The target is uroporphyrinogen decarboxylase from Methanosarcinales. The site on it combines loops rich in charged residues, parts of nearby helices and a largely hydrophobic patch of strands. The binder is a nanobody.

Target sequence: MKEHRKEYRKHVGNSFEREIPLIAGMEGPLTLFTHLVEVKNCLIWGIKKPDYFNVFMDICTEICIEYANSLFDHGVDALCIPDGGLTGSRMMPSSTLENSIKPFYKRLCKKVKGPKILHICGDIESSLKTLSECGFDAISIEEKVSIRAAKDAIGDRARLIGNVSPSKTLLFGTPDAVKAEAKKCLLGGVDILAPGCGIAPWTPLANIKALLDARNEWYDEKN

Starting nanobody: QVQLVESGGGLVQAGGSLRLSCTASGYPVSRLLMAWYRQAPGKERELVAAIRYTGLTDYADSVKGRFTISRDNTKNTVSLQMDSLKPEDTAVYYCNAKLFVIDEFPLERFWGQGTQVTVSS

The predicted pose of the binder on its target:
Amino acid sequence: MKEHRKEYRKHVGNSFEREIPLIAGMEGPLTLFTHLVEVKNCLIWGIKKPDYFNVFMDICTEICIEYANSLFDHGVDALCIPDGGLTGSRMMPSSTLENSIKPFYKRLCKKVKGPKILHICGDIESSLKTLSECGFDAISIEEKVSIRAAKDAIGDRARLIGNVSPSKTLLFGTPDAVKAEAKKCLLGGVDILAPGCGIAPWTPLANIKALLDARNEWYDEKN
Amino acid sequence: QVQLVESGGGLVQAGGSLRLSCTASGYPVSRLLMAWYRQAPGKERELVAAIRYTGLTDYADSVKGRFTISRDNTKNTVSLQMDSLKPEDTAVYYCNAKLFVIDEFPLERFWGQGTQVTVSS
């Protein structure tokens, strides 16, 4: 058993010797829930059948905890957990967030033993304070949420990552537009400048360079 | 920052046992990748044992079955129990922590001062 882990570590690199962090992605428990019972049932149960909702959230959360810890056992430095199911949280009562999501996220954060980033889809500004109380090390947001508003909601409870628009700005904008939006994120207090979501394959390299240049210019000025 | 203080080194006869301890301050050991390294005279520093966030342990082949790394989150310590010691285990033993922080400089390493282990024949 230990010999199989030694061979696996050989292929993915030794986390104790790596100088560049390895961040792995995995689905969150609410998204896993939607894959097991379809989105419609997840939303209906969140409103009308919270006992059913909580049974499935419990199962999905335990699966996610086991998988996440297995990834850390295989040498990743941190996890990014996009939970796309949170996009539907605007269609659920606010009590669902407090009673049927937050407790399971708190369990996940307590039982998953390494650094973890929650990636949140959509316009979820009203949920950020509650989510920041769950124990995630960082929260990554899309461009629909202002960085200043997110930072105010999250405070020092988690780091904030984001959120230059991957389509409007990175794909279809100019280098100057990229730098301007990046500077807004930095002035708003973002802890790590990043795209709000995955970069499209045809994104101009000049725009990617502009994002990096804006970040480097900011930290050179602060020094 | 994270500060690491080793203790427990000393002189021991071959076949004997020794327990090293590393006390961390400034950060919980449960959120660090903790390891013991050693450096013999004229040799490069080498990884001896490690304990991951989950409690999973890894060992160098030369110490497997003889050394046991453990973590006490309450005392914020990491220990190395060294049994069946051999003269080739003679080295300065260093506690090491790798910290991942989500910010501009995400990886930091911290080293203790080292503790001498000498195994006589």

Every structure and outcome here comes from a computational model, so the effects are plausible predictions that have not been measured. Numbering runs sequentially along each chain and follows no antibody scheme. Mutations are always in the nanobody, and each design is built on and compared with the best so far, called the template.

Does F100R gain or lose affinity for the target? In CDR3, F100 rests against target residues P21, I23, A78 and P115. The design loses a great deal of predicted affinity. Arginine forms a salt bridge with target D77 and hydrogen bonds to the backbone of R18 and E19, but it gives up I23, A78 and P115, and the nanobody's K98 loses its own bridge to D77. The polar gains probably cannot repay the lost hydrophobic packing.

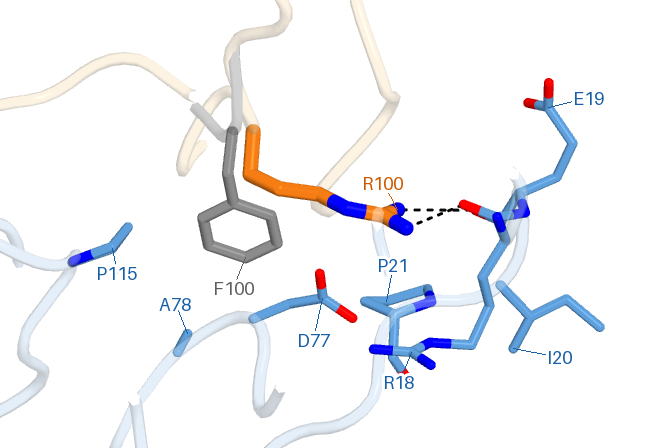
F100R near target R18, E19, P21 and D77, with the old side chain in gray, the new one in orange and target residues in blue. Only one of the repeated predictions is pictured each time, with dashes for its possible hydrogen bonds; the description keeps to bonds found in a majority of the models.

What does Y53F do to binding? Y53, in CDR2, lies against target F72, K113, G114 and P115. Predicted binding weakens sharply. Phenylalanine keeps the same neighbors, though a few contacts shift elsewhere. The missing hydroxyl seems to matter, but the contacts do not show why.

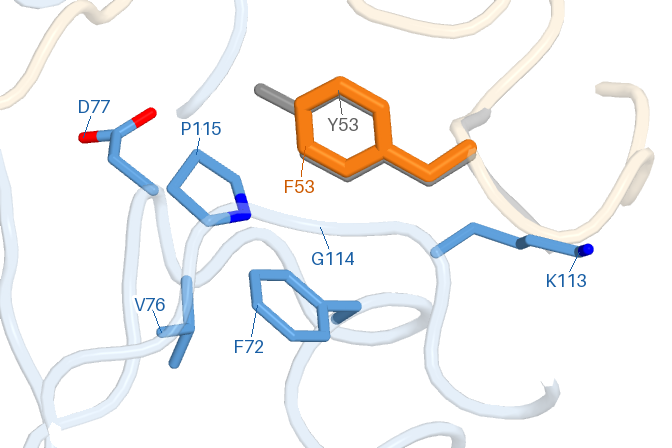
Y53F beside target F72, K113, G114 and P115.

Does L56K compromise binding? The CDR2 leucine touches target D73. No, the model predicts an improvement, and this design becomes the template. Lysine still lies against D73. No salt bridge appears, but a positive side chain plausibly suits this acidic neighbor better than leucine does.

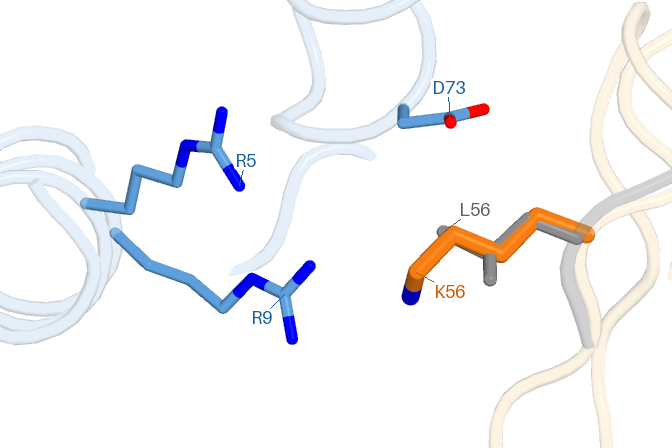
L56K with target R5, R9 and D73.

Is affinity gained or lost with E104R? In CDR3, E104 touches target Y219 and makes a backbone hydrogen bond to R215. Neither: predicted affinity is conserved, and the template stays. Arginine finds no lasting partner, while the nanobody's D103 settles against target R159 and I192. The glutamate's contacts appear dispensable.

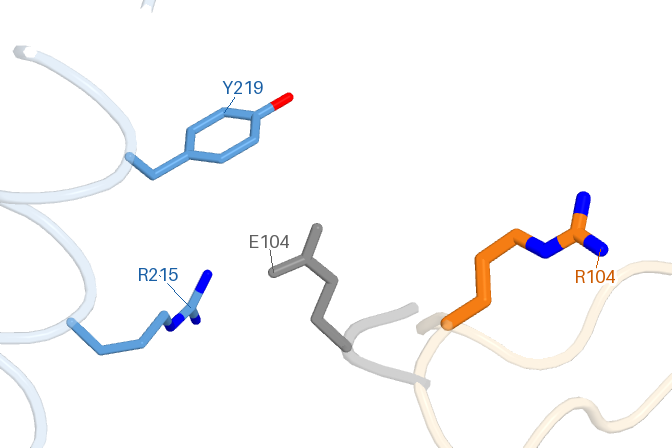
E104R near target R215 and Y219.

How does L33Y+F100L+E104A affect binding? L33 in CDR1 touches target F16, F100 covers the patch around target P21, and E104 meets target R215 and Y219. Predicted binding is much weaker. The model cannot place this nanobody reliably, so there are no new contacts to read. Crowding at F16 or loss of the F100 ring could contribute, but neither is tested alone here.

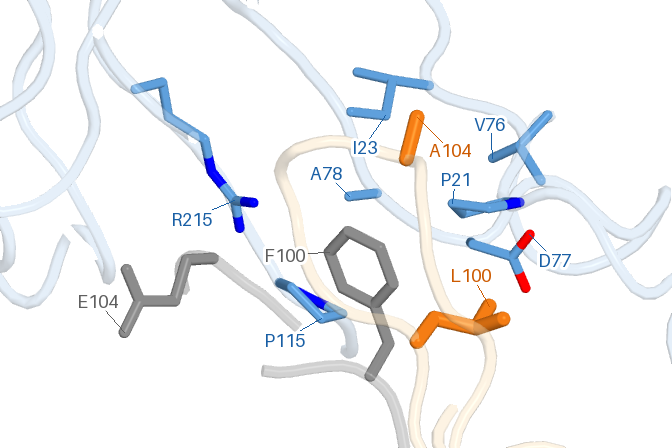
F100L and E104A laid onto the earlier design's pose, near target P21, I23, P115 and R215.

Does Y53W+F105N+L107V hurt binding? Y53 sits by target F72 and P115, while in CDR3, F105 grazes target R215 and L107 lies along E19, I20 and P21. Yes, binding is predicted to suffer. Tryptophan keeps the tyrosine's partners and adds target D77, asparagine has no stable contact, and valine reaches only P21. The nanobody's F100 also slips off target I23. Thinner packing may explain the decline, though no single mutation can be blamed.

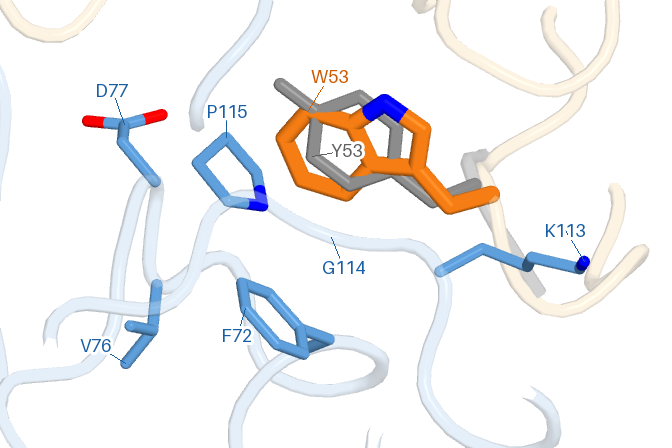
Y53W among target F72, D77, K113 and P115.

Does L33A+F105W+R109I raise or lower affinity? L33 contacts target F16, and F105 skims R215. R109, in CDR3, leans on target E17 and hydrogen bonds to the backbone of F16 and R18. Computed affinity falls steeply, and no dependable binding pose emerges. Isoleucine's side chain cannot make arginine's hydrogen bonds, which is one possible cause among the three changes.

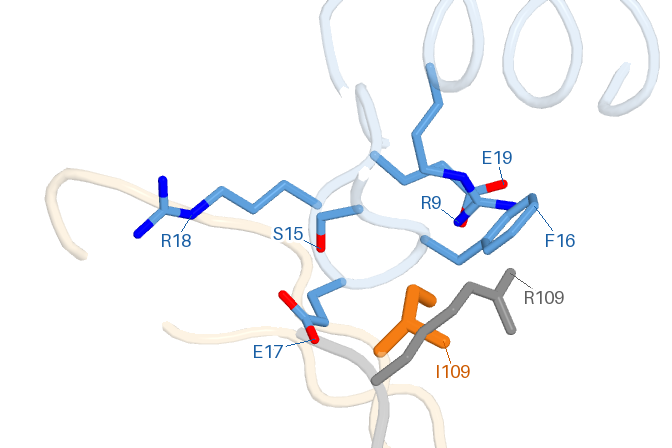
R109I beside target F16, E17, R18 and E19.

What happens to binding with A50F? This small CDR2 residue sits against target F16. Modelled binding becomes far weaker. The new ring also touches F16, but the nanobody's R52 loses that contact and its T54 leaves target N69. There is probably too little room here for a second aromatic ring.

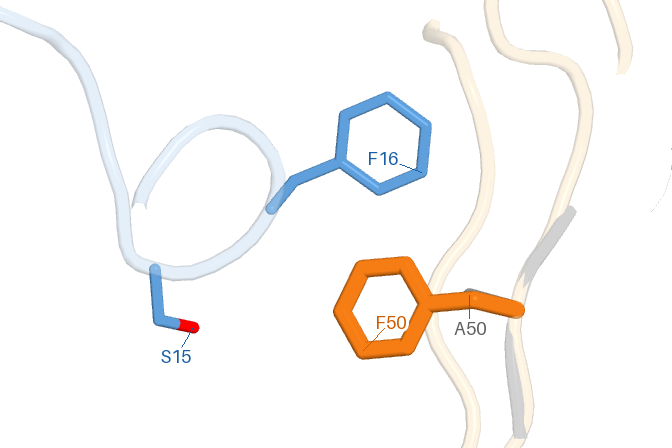
A50F near target S15 and F16, with the old binder laid onto the new pose.

Does I51W impair binding? I51, in CDR2, only brushes target F16. Yes, the prediction is weaker binding. Tryptophan makes no consistent contact with the target, so the effect is likely indirect, perhaps from its bulk disturbing the shape of CDR2.

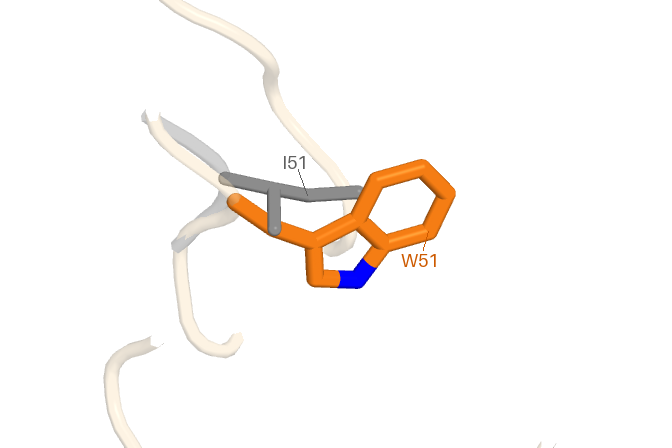
I51W, with no target residue close enough to be drawn.

Which way does K56F move affinity? The template's lysine lies against target D73. Predicted affinity drops a long way. Phenylalanine still touches D73, but the nanobody's R52 loses target F16, and its F100 loses target I23 and D77. Since lysine also beats leucine, this spot seems to prefer a flexible, positive side chain to a hydrophobic one.

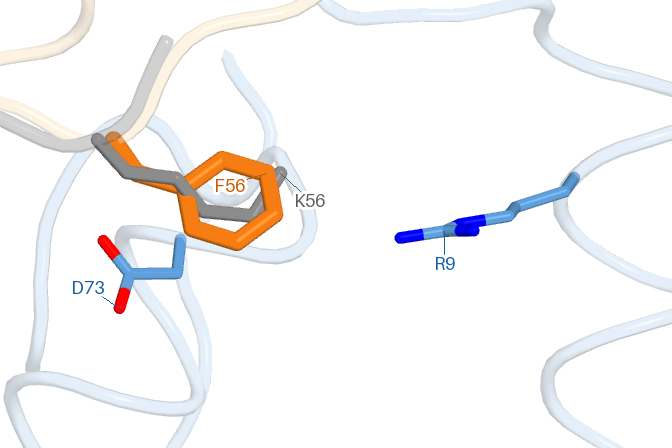
K56F near target R9 and D73.

What does L33V do to binding? The leucine's partner is target F16. Binding is predicted to strengthen, and this design is the new template. Valine keeps the F16 contact and nothing changes elsewhere, so the contacts leave the gain unexplained. A shorter, branched side chain may simply fit the ring more comfortably.

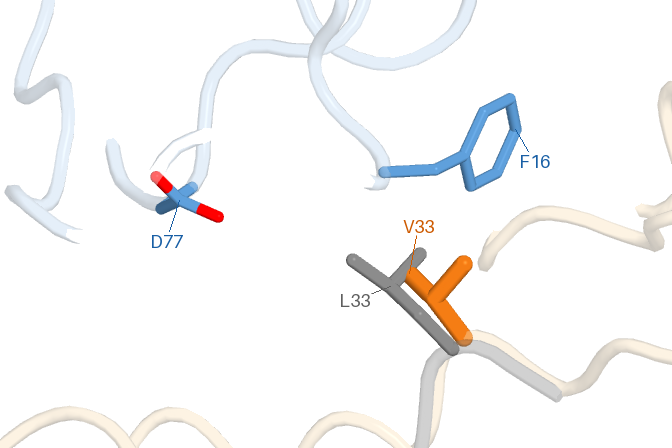
L33V with target F16 and D77.

Does D103E+P106E+L107N compromise binding? In CDR3, D103 forms a salt bridge with target R159, P106 hardly reaches target P21, and L107 rests on it. No, predicted binding improves, and all three mutations join the template. E103 touches R159 without the salt bridge, E106 stays at the edge of P21, and N107 keeps P21 while adding a hydrogen bond to target D77.

The nanobody's F105 now lies on target I23, I117 and I161, although its F100, I102 and E104 each give up some contact. Removing the proline may let the loop rearrange and bury F105, but the credit belongs to the set as a whole.

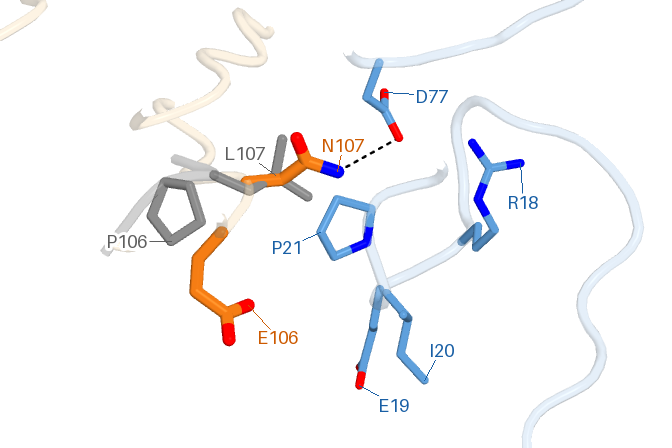
L107N and P106E near target E19, I20, P21 and D77.

Does Y53E gain or lose affinity? The tyrosine still lies across target F72, K113, G114 and P115. It loses heavily in the prediction, and the model finds no trustworthy pose. Glutamate presumably cannot replace the ring's packing, even with K113 nearby. Given that phenylalanine also fares badly, the site appears to favor tyrosine specifically.

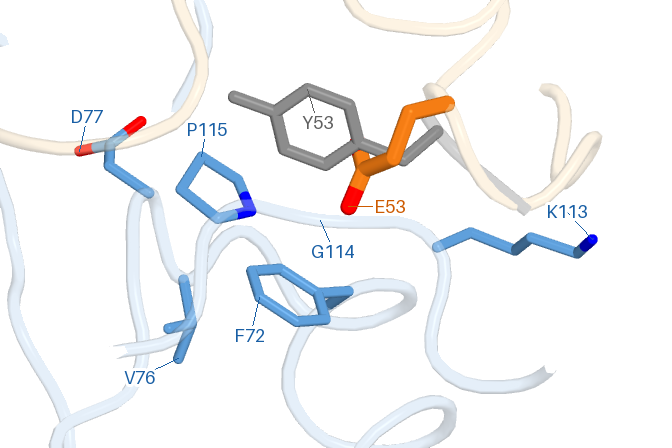
Y53E laid onto the earlier design's pose, near target F72, D77, K113 and P115.

How does binding respond to E103V? E103 leans against target R159. Predicted binding holds steady, and the template is unchanged. Valine touches R159 too, and small gains and losses appear elsewhere. A negative charge therefore seems unnecessary at this position.

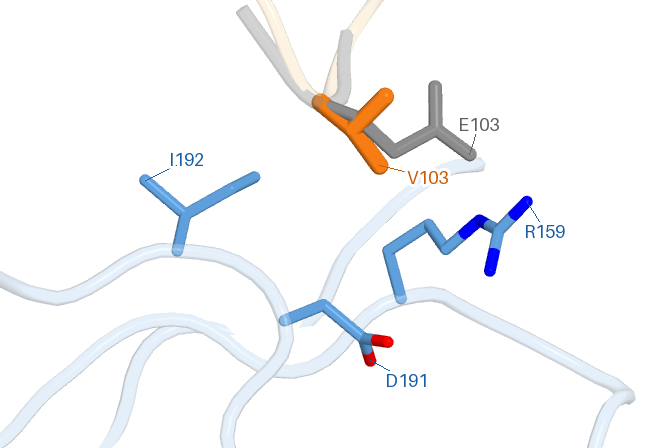
E103V near target R159, D191 and I192.

Does V33P+D58E+N107L set binding back? V33 and the CDR2 residue D58 both touch target F16, while N107 contacts target P21 and hydrogen bonds to D77. No, it is predicted to match the template, which stays in place. Proline keeps F16, glutamate hydrogen bonds to target N14, and leucine lies against E19, P21 and D77. New contacts may offset the lost ones, though the combination could hide individual effects.

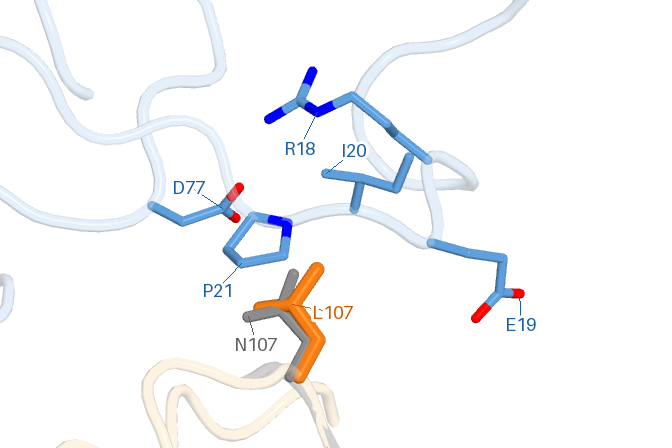
N107L beside target E19, P21 and D77.

Is affinity higher or lower with E104R+E106R+N107L? E104 now forms a salt bridge with target R215, E106 grazes target P21, and N107 meets P21 and D77. Neither: expected affinity is about the same, so the template is kept. R104 touches target Y219 but sits near the like charge of R215, R106 remains peripheral, and L107 contacts P21 and D77. Tolerating two charge reversals suggests that charge matters little on this side of CDR3.

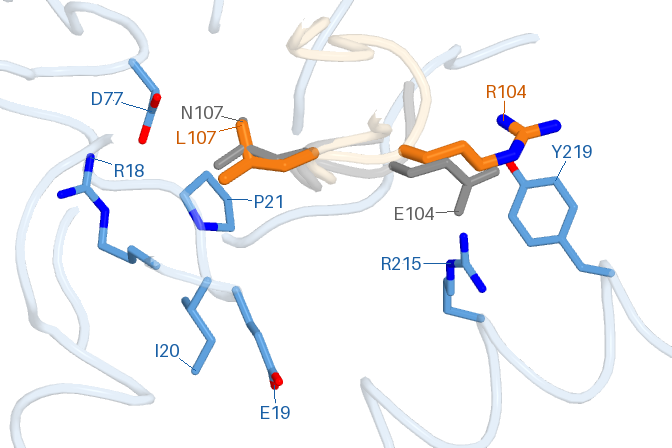
N107L and E104R with target P21, D77, R215 and Y219.

The best design overall carries L33V+L56K+D103E+P106E+L107N. It is predicted to bind far better than the starting nanobody, and its interface is modelled with confidence.

Final sequence: QVQLVESGGGLVQAGGSLRLSCTASGYPVSRLVMAWYRQAPGKERELVAAIRYTGKTDYADSVKGRFTISRDNTKNTVSLQMDSLKPEDTAVYYCNAKLFVIEEFENERFWGQGTQVTVSS

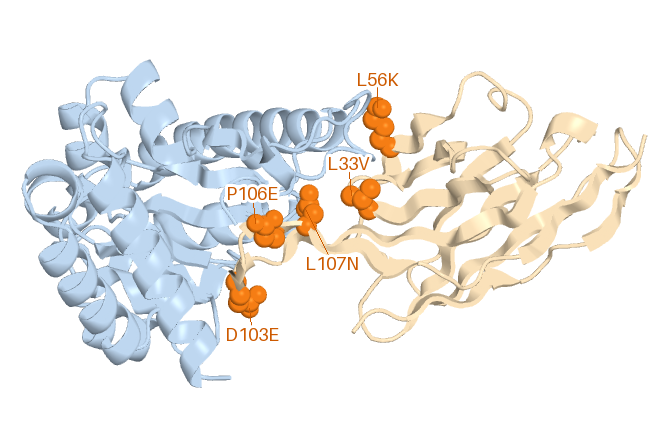
The whole final complex, with the target in pale blue, the nanobody in pale orange and side chains that differ from the start as orange spheres.

So what does this target want from a binder? Around target F16, the predictions favor compact hydrophobic side chains, with valine at nanobody position 33 and alanine at 50. In CDR2 they also favor tyrosine at 53, against target F72 and P115, and lysine at 56, beside target D73.

In CDR3, they favor phenylalanine at 100 on target P21 and I23, in a loop that also lays I102 and F105 on the hydrophobic strands. The best design retains polar links from R52 and T54 to target D73, from K98 to target D77 and from R109 to the target backbone, though none of these residues is tested alone. Positions 103 and 104 look permissive, as do 106 and 107 in some combinations.

The predictions argue against bulky aromatics at nanobody positions 50, 51 and 56, against replacing Y53 even with phenylalanine, and against trading the hydrophobic packing of F100 for a salt bridge.